The target is an HTH arsR-type domain-containing protein.

Target sequence: MLEALFGNSTIEKILFTLLVYGEGYALGIAKTFNAPVNRIQQQLRRLENGGIVASRLIGKVRIYSLNPRYPFLKELQAFLTKAYEFIPEKEKEAYYRKRTRPRRAGKPL

Starting binder: MSEEEKEELKEEIEVYEDMLEWLARIGRPLMRILRRAIEAGDKEEVEEIIEFLRLASKLARKLAAELERLKAAAQ

Predicted starting complex, target first:
């Protein structure tokens, strides 16, 4: 299934996080995937430079989301939404487990 | 074009290349999965995979066209 296709790309980690949670920040994403925060920060910055994500500063934390002005946002969201349906439950639990569970305590977003 | 503008364009090109590579990685094994679904007669799974492929292709085509434009601008 698609399980073998997902789980290792920094791009997919960021994009599915932003799809599922609506927003994200570098440290929170890095903790979810047990990845170096500077790697996540670098990729978020590249995606922002490409216009795919947008950010704002809230206190000392830079919060990212999919850019509502991205010209291909509709196509990106449609693809990600469909791709998410094919993500195995194991990977959803590992990376996106908050989607249907009450884990509000300690949630960064 | 300034040196700063050239560098920003190179980073934008890299983003589109990374996304297209990611989509290509998904497409190759997805064809294998589609073949298995057809052989199993799982009509609903076949339709779901075809829809996934359609959405992936639509996104990839738009990204590839934009990448081509960016590369032309960067020459």
């Amino acid at each position: 299934m698609l399980e073998a296709l997902f789980g290792n790309s920094t791009i997919e980690k960021i994009l599915f996080t932003l799809l599922v949670y609506g927003e994200g920040y570098a440290l929170g994403i890095a903790k979810t995937f047990n990845a170096p925060v500077n790697r996540i920060q670098q990729q978020l910055r590249r995606l922002e430079n490409g216009g795919i994500v947008a950010s704002r500063l809230i206190g000392k934390v830079r919060i990212y989301s999919l850019n509502p002005r991205y010209p291909f946002l509709k196509e990106l969201q449609a693809f990600l939404t469909k791709a998410y349906e094919f993500i195995p439950e194991k990977e959803k639990e590992a990376y996106y487990r908050k989607r249907t569970r009450p884990r509000r305590a300690g949630k960064p977003l | 074009m300034s040196e700063e503008e050239k560098e920003e364009l190179k980073e934008e090109i890299e983003v589109y290349e990374d996304m297209l590579e990611w989509l290509a990685r998904i497409g190759r094994p997805l064809m294998r999965i589609l073949r298995r679904a057809i052989e199993a007669g799982d009509k609903e799974e076949v339709e779901e995979i075809i829809e996934f492929l359609r959405l992936a292709s639509k996104l990839a085509r738009k990204l590839a066209a934009e990448l081509e434009r960016l590369k032309a601008a960067a020459q």

Every structure and binding effect described here was predicted by computer, not measured.

With L63V, the binder likely ranked far below the starting design. Leu63, on its second helix, had only grazed the target's Tyr70 and Phe72. Valine grazed just Phe72, and the binder's Tyr16 lost its hydrogen bond to Tyr70. Leucine may have supported its neighbors, since its own contacts hardly explain so large a drop.

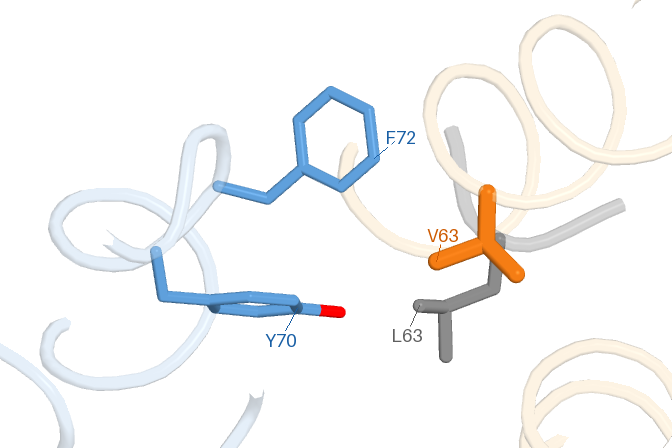
L63V beside the target's Tyr70 and Phe72, with the old side chain gray, the new one orange and target residues blue. Here and below, any dashes link polar atoms that lie close in one sampled model; the text follows the consensus of the predictions, so the two can differ.

The predicted outcome for D18E with F52R, against the current lead, was a large loss. On the first helix, Glu18 kept aspartate's salt bridge to the target's Arg46 and added contacts with Ile11 and Gln43. On the second, Phe52 had nestled among the target's Leu2, Phe79, Lys82, Ala83 and Phe86, whereas arginine held only Lys82 and Phe86. A charge in that greasy patch is the likelier culprit, though the mutations were not separated.

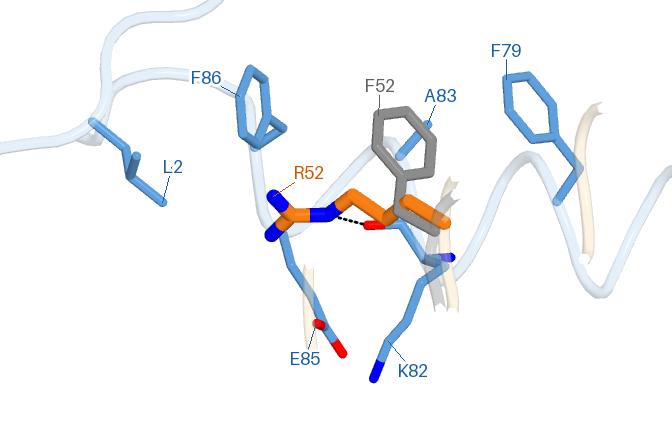
F52R with the target's Leu2, Phe79, Lys82, Ala83, Glu85 and Phe86.

For E14Q, the prediction was no real change from the current lead. Glutamine gave up Glu14's salt bridge to the target's Arg46, and the binder's Glu11 lost a hydrogen bond to Asn49. Both appeared dispensable.

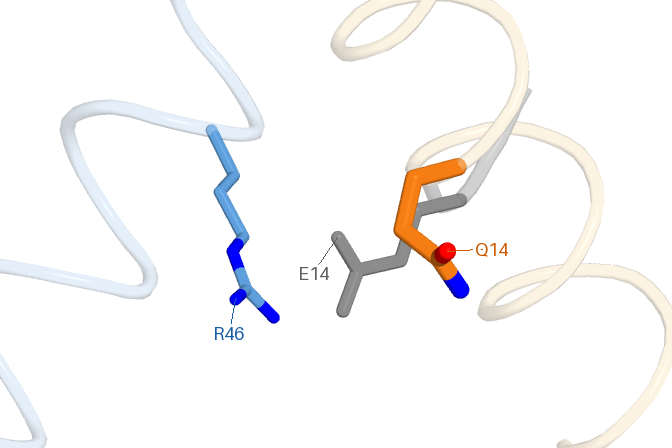
E14Q near the target's Arg46.

Computed binding for the L59P variant showed a steep loss relative to the current lead. Leu59 had rested against the target's Glu75, Leu76 and Phe79, but with proline the binder could not be placed reliably. Proline lacks a backbone hydrogen-bond donor and probably disrupted the second helix.

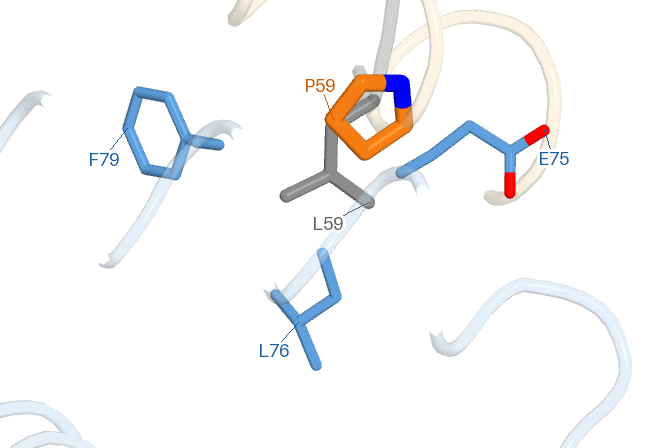
L59P with the target's Glu75, Leu76 and Phe79.

When L55Q was modeled, the complex was destabilized relative to the current lead. Leu55 had leaned on the target's Ala78 and Lys82, while glutamine only brushed Ala78 and Phe79. The binder's Glu48 and Glu51 also let go of Lys82, suggesting that a nonpolar side chain here helped seat this stretch of helix.

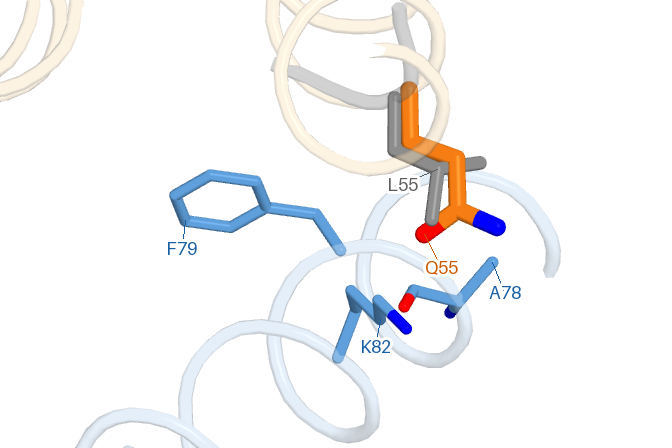
L55Q with the target's Ala78, Phe79 and Lys82.

With L30Y and L59A, the binder likely fell well below the current lead. Tyr30 extended leucine's contact with the target's Leu2 to Leu5 and Phe86. Ala59, however, scarcely reached Glu75 and Phe79, and the binder's Lys62 lost its salt bridge to Glu75. A hollow left by Leu59 is a plausible cause, although tyrosine may have contributed.

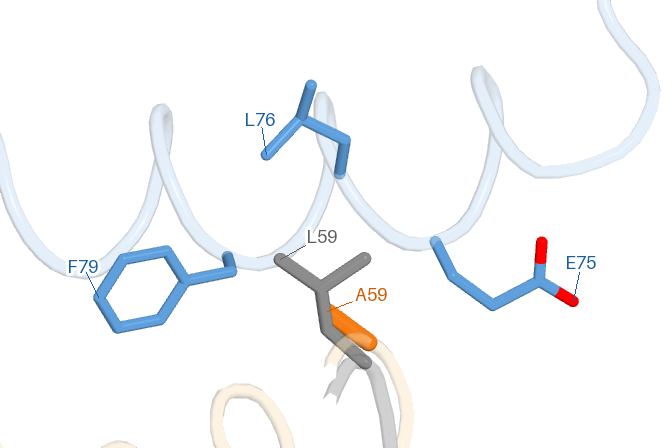
L59A with the target's Glu75, Leu76 and Phe79.

The computed outcome for D18T with L55H was a heavy loss against the current lead. Thr18 could not make aspartate's salt bridge to the target's Arg46. His55 touched Phe79 and Lys82 but gave up leucine's contact with Ala78. This fits a dislike of polar groups at binder position 55, but either mutation could be responsible.

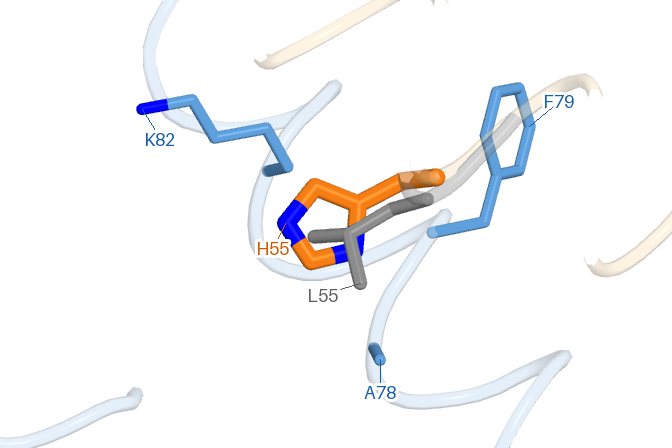
L55H with the target's Ala78, Phe79 and Lys82.

For F52W, the prediction was a major regression from the current lead. Tryptophan kept most of phenylalanine's partners and traded the target's Leu2 for Leu5 and Phe6. Touching more residues did not help, perhaps because the larger ring crowded the site.

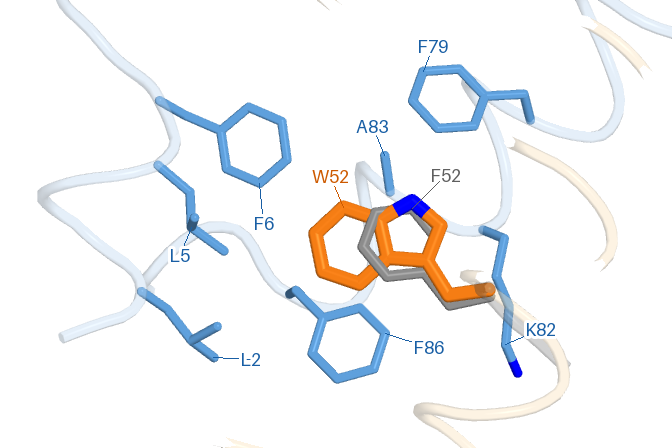
F52W among the target's Leu2, Leu5, Phe6, Phe79, Lys82, Ala83 and Phe86.

Predicted binding for the E48D variant was at parity with the current lead. Like glutamate, aspartate formed a salt bridge with the target's Lys82 while sitting near the like-charged Glu85, and it also touched Phe86. Either acid seemed to serve on this part of the second helix.

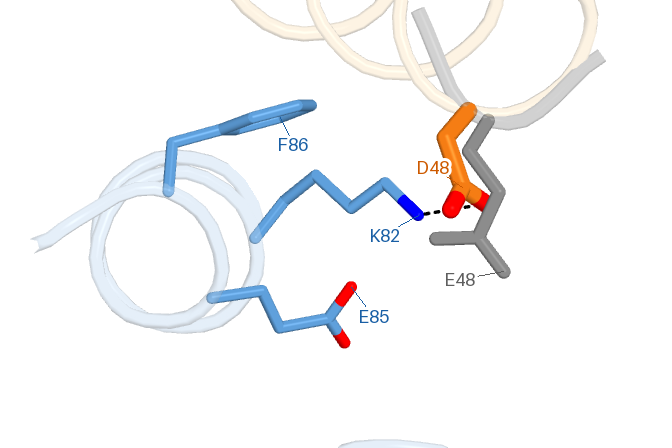
E48D with the target's Lys82, Glu85 and Phe86.

When E45F and E66A were modeled together, the complex was less stable than with the current lead. Glu45 had skimmed the target's Met1, and phenylalanine settled against Leu2. Farther along the second helix, Ala66 still touched Phe72, as glutamate had. These contacts do not explain the loss.

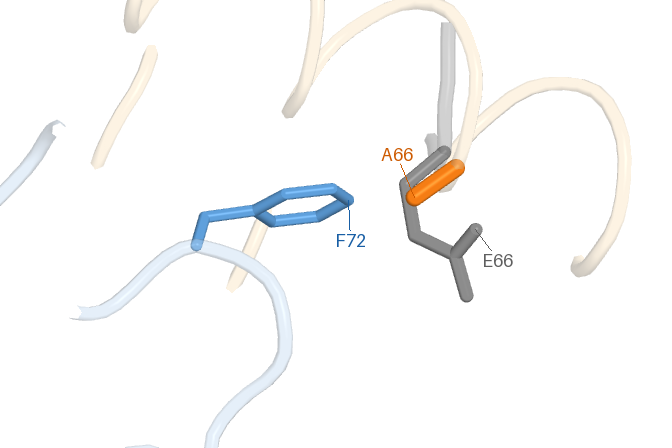
E66A beside the target's Phe72.

With E51Q, the binder likely ranked alongside the current lead. Glutamine kept Glu51's packing against the target's Lys82 and added a hydrogen bond to it. That brought no evident benefit, possibly because water competes well for such bonds.

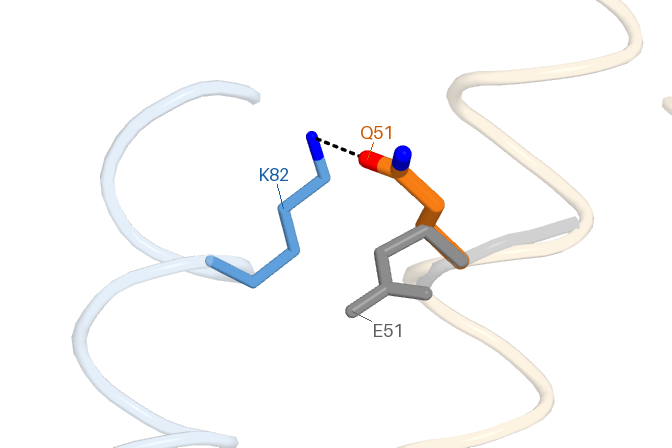
E51Q beside the target's Lys82.

The predicted outcome for E14I, compared with the current lead, was a wash. Isoleucine replaced the salt bridge to the target's Arg46 with simple packing against it. As with glutamine, binder position 14 appeared not to need its charge.

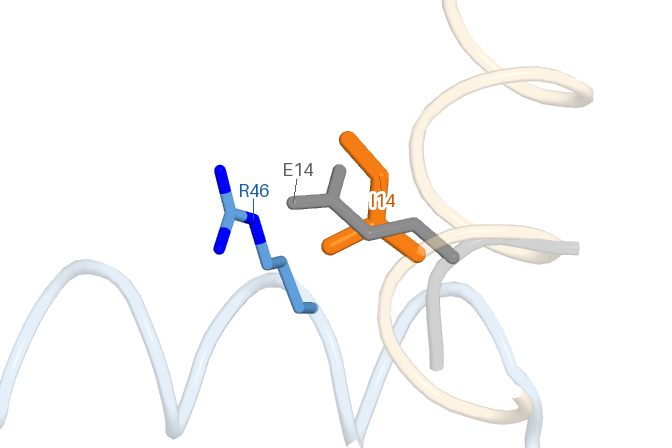
E14I beside the target's Arg46.

For E12Q with D18N, the prediction was essentially no change from the current lead. The binder's Glu12 had lain against the target's Gly50, and glutamine instead hydrogen-bonded to the backbone of Asn49. Asn18 lost the salt bridge to Arg46. That bridge also looked expendable, unless the new hydrogen bond compensated.

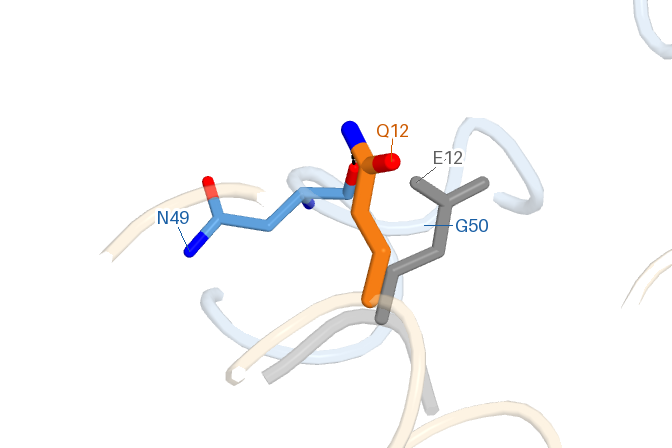
E12Q with the target's Asn49 and Gly50.

Computed binding for the variant with E45D and L59I showed a large loss relative to the current lead. Asp45 dropped glutamate's faint contact with the target's Met1. Ile59 met the same Glu75, Leu76 and Phe79 as leucine, yet the binder's Glu51 and Glu66 slipped off Lys82 and Phe72. Isoleucine's branch near the backbone may have shifted the helix, though aspartate, a poor helix former, could share the blame.

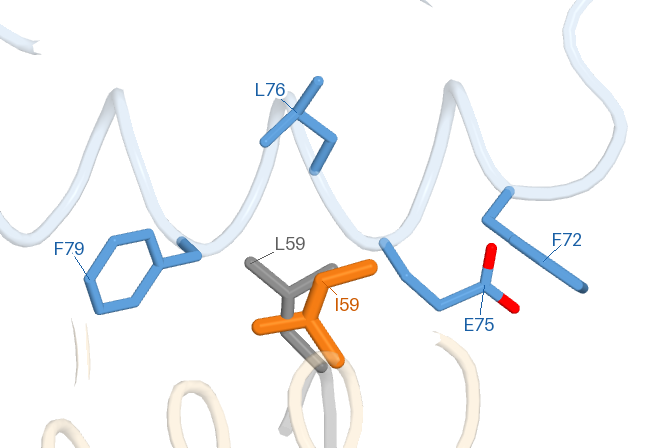
L59I with the target's Phe72, Glu75, Leu76 and Phe79.

When I33R was modeled, the complex was stabilized, and this variant became the current lead. Ile33, on the first helix, had touched the target's Met1, whereas arginine lay against Phe86. The binder's Phe52 meanwhile lost contact with Leu2. Arginine's long chain and flat, charged tip can suit an aromatic ring, which may explain the gain.

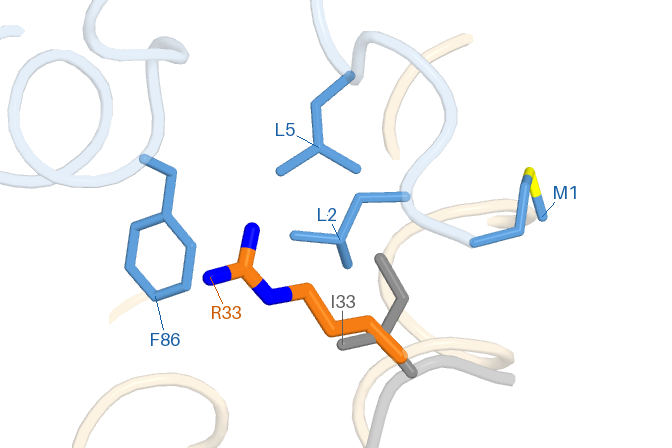
I33R with the target's Met1, Leu2, Leu5 and Phe86.

With F52S added, the binder likely ranked below the current lead, which now carried Arg33. Phe52 had been contacting the target's Phe6, Phe79, Lys82, Ala83 and Phe86, and serine retained only Phe86. A small polar side chain probably left the patch underfilled, even though the binder's Arg33 gained a hydrogen bond to the Phe86 backbone.

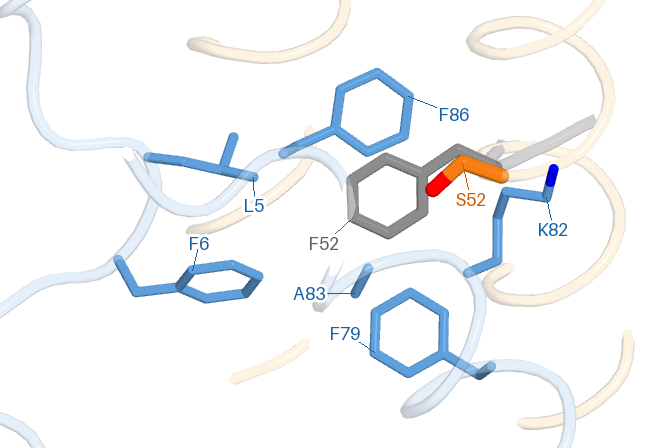
F52S with the target's Leu5, Phe6, Phe79, Lys82, Ala83 and Phe86.

The predicted outcome for E45Q with L59M was a loss against the current lead. Gln45 gave up glutamate's slight contact with the target's Phe86, and the binder's Arg33 also left that ring. Met59 kept Glu75 and Leu76 but missed Phe79. This again suggested a preference for leucine's shape, without isolating it.

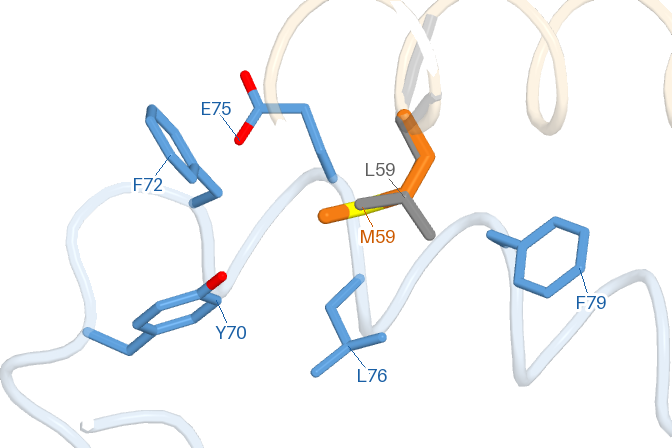
L59M with the target's Tyr70, Phe72, Glu75, Leu76 and Phe79.

For F52L with K62L, the prediction was an improvement on the current lead, and both mutations were kept. Leu52 released the target's Phe6 but held Phe79, Lys82, Ala83 and Phe86. Leu62 preserved lysine's packing against Phe72 and Glu75 while giving up its salt bridge to Glu75. Leucine may fill the first site without crowding and offer Phe72 a greasier partner at the second, but neither mutation can be credited alone.

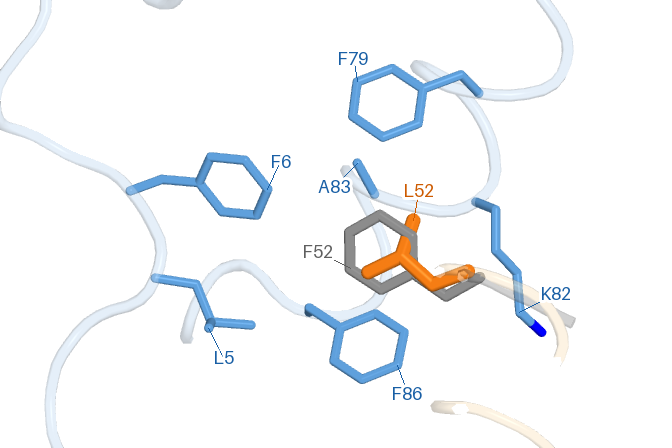
F52L with the target's Leu5, Phe6, Phe79, Lys82, Ala83 and Phe86.

The best design overall therefore carried I33R, F52L and K62L. It was predicted to bind better than the start, with a confidently modeled interface.

Final binder: MSEEEKEELKEEIEVYEDMLEWLARIGRPLMRRLRRAIEAGDKEEVEEIIELLRLASKLARLLAAELERLKAAAQ

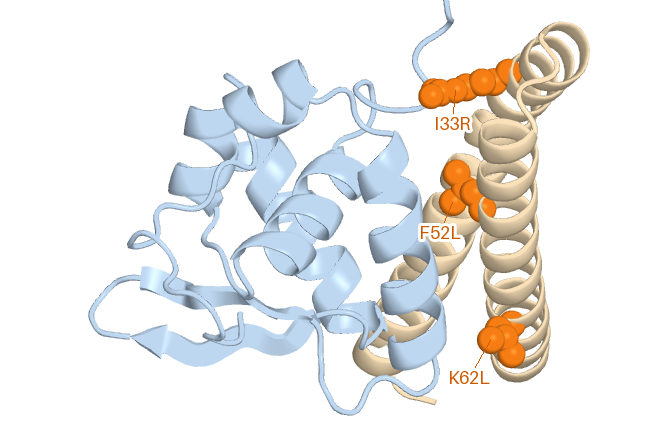
The final complex, with the target pale blue, the binder pale orange and the side chains changed by I33R, F52L and K62L as orange spheres.

For this target, the predictions favor a well-fitted nonpolar face along the helix running from Glu75 to Phe86. Leucines at binder positions 52, 55 and 59 supplied it, all touching the target's Phe79. Position 52 did best with a medium-sized hydrophobic side chain, while variants with tryptophan, arginine or serine fared worse. Polar replacements at 55 and every replacement at 59 also came with predicted losses, though several had a partner mutation.

Around that core, the models favor binder Arg33 against the target's Phe86, leucine at 62 beside Phe72 (tested only with Leu52), and leucine over valine at 63. On the first helix, Tyr16, Met19 and Trp22 reached the target's Tyr70, Leu15 and Glu12, respectively, but were never varied.

Binder positions 12, 14, 18, 48 and 51 each tolerated some change, and their salt bridges and hydrogen bonds seemed to offer little leverage. What the predictions argue against is proline in the second helix, and charge, excess bulk or empty space in the nonpolar core.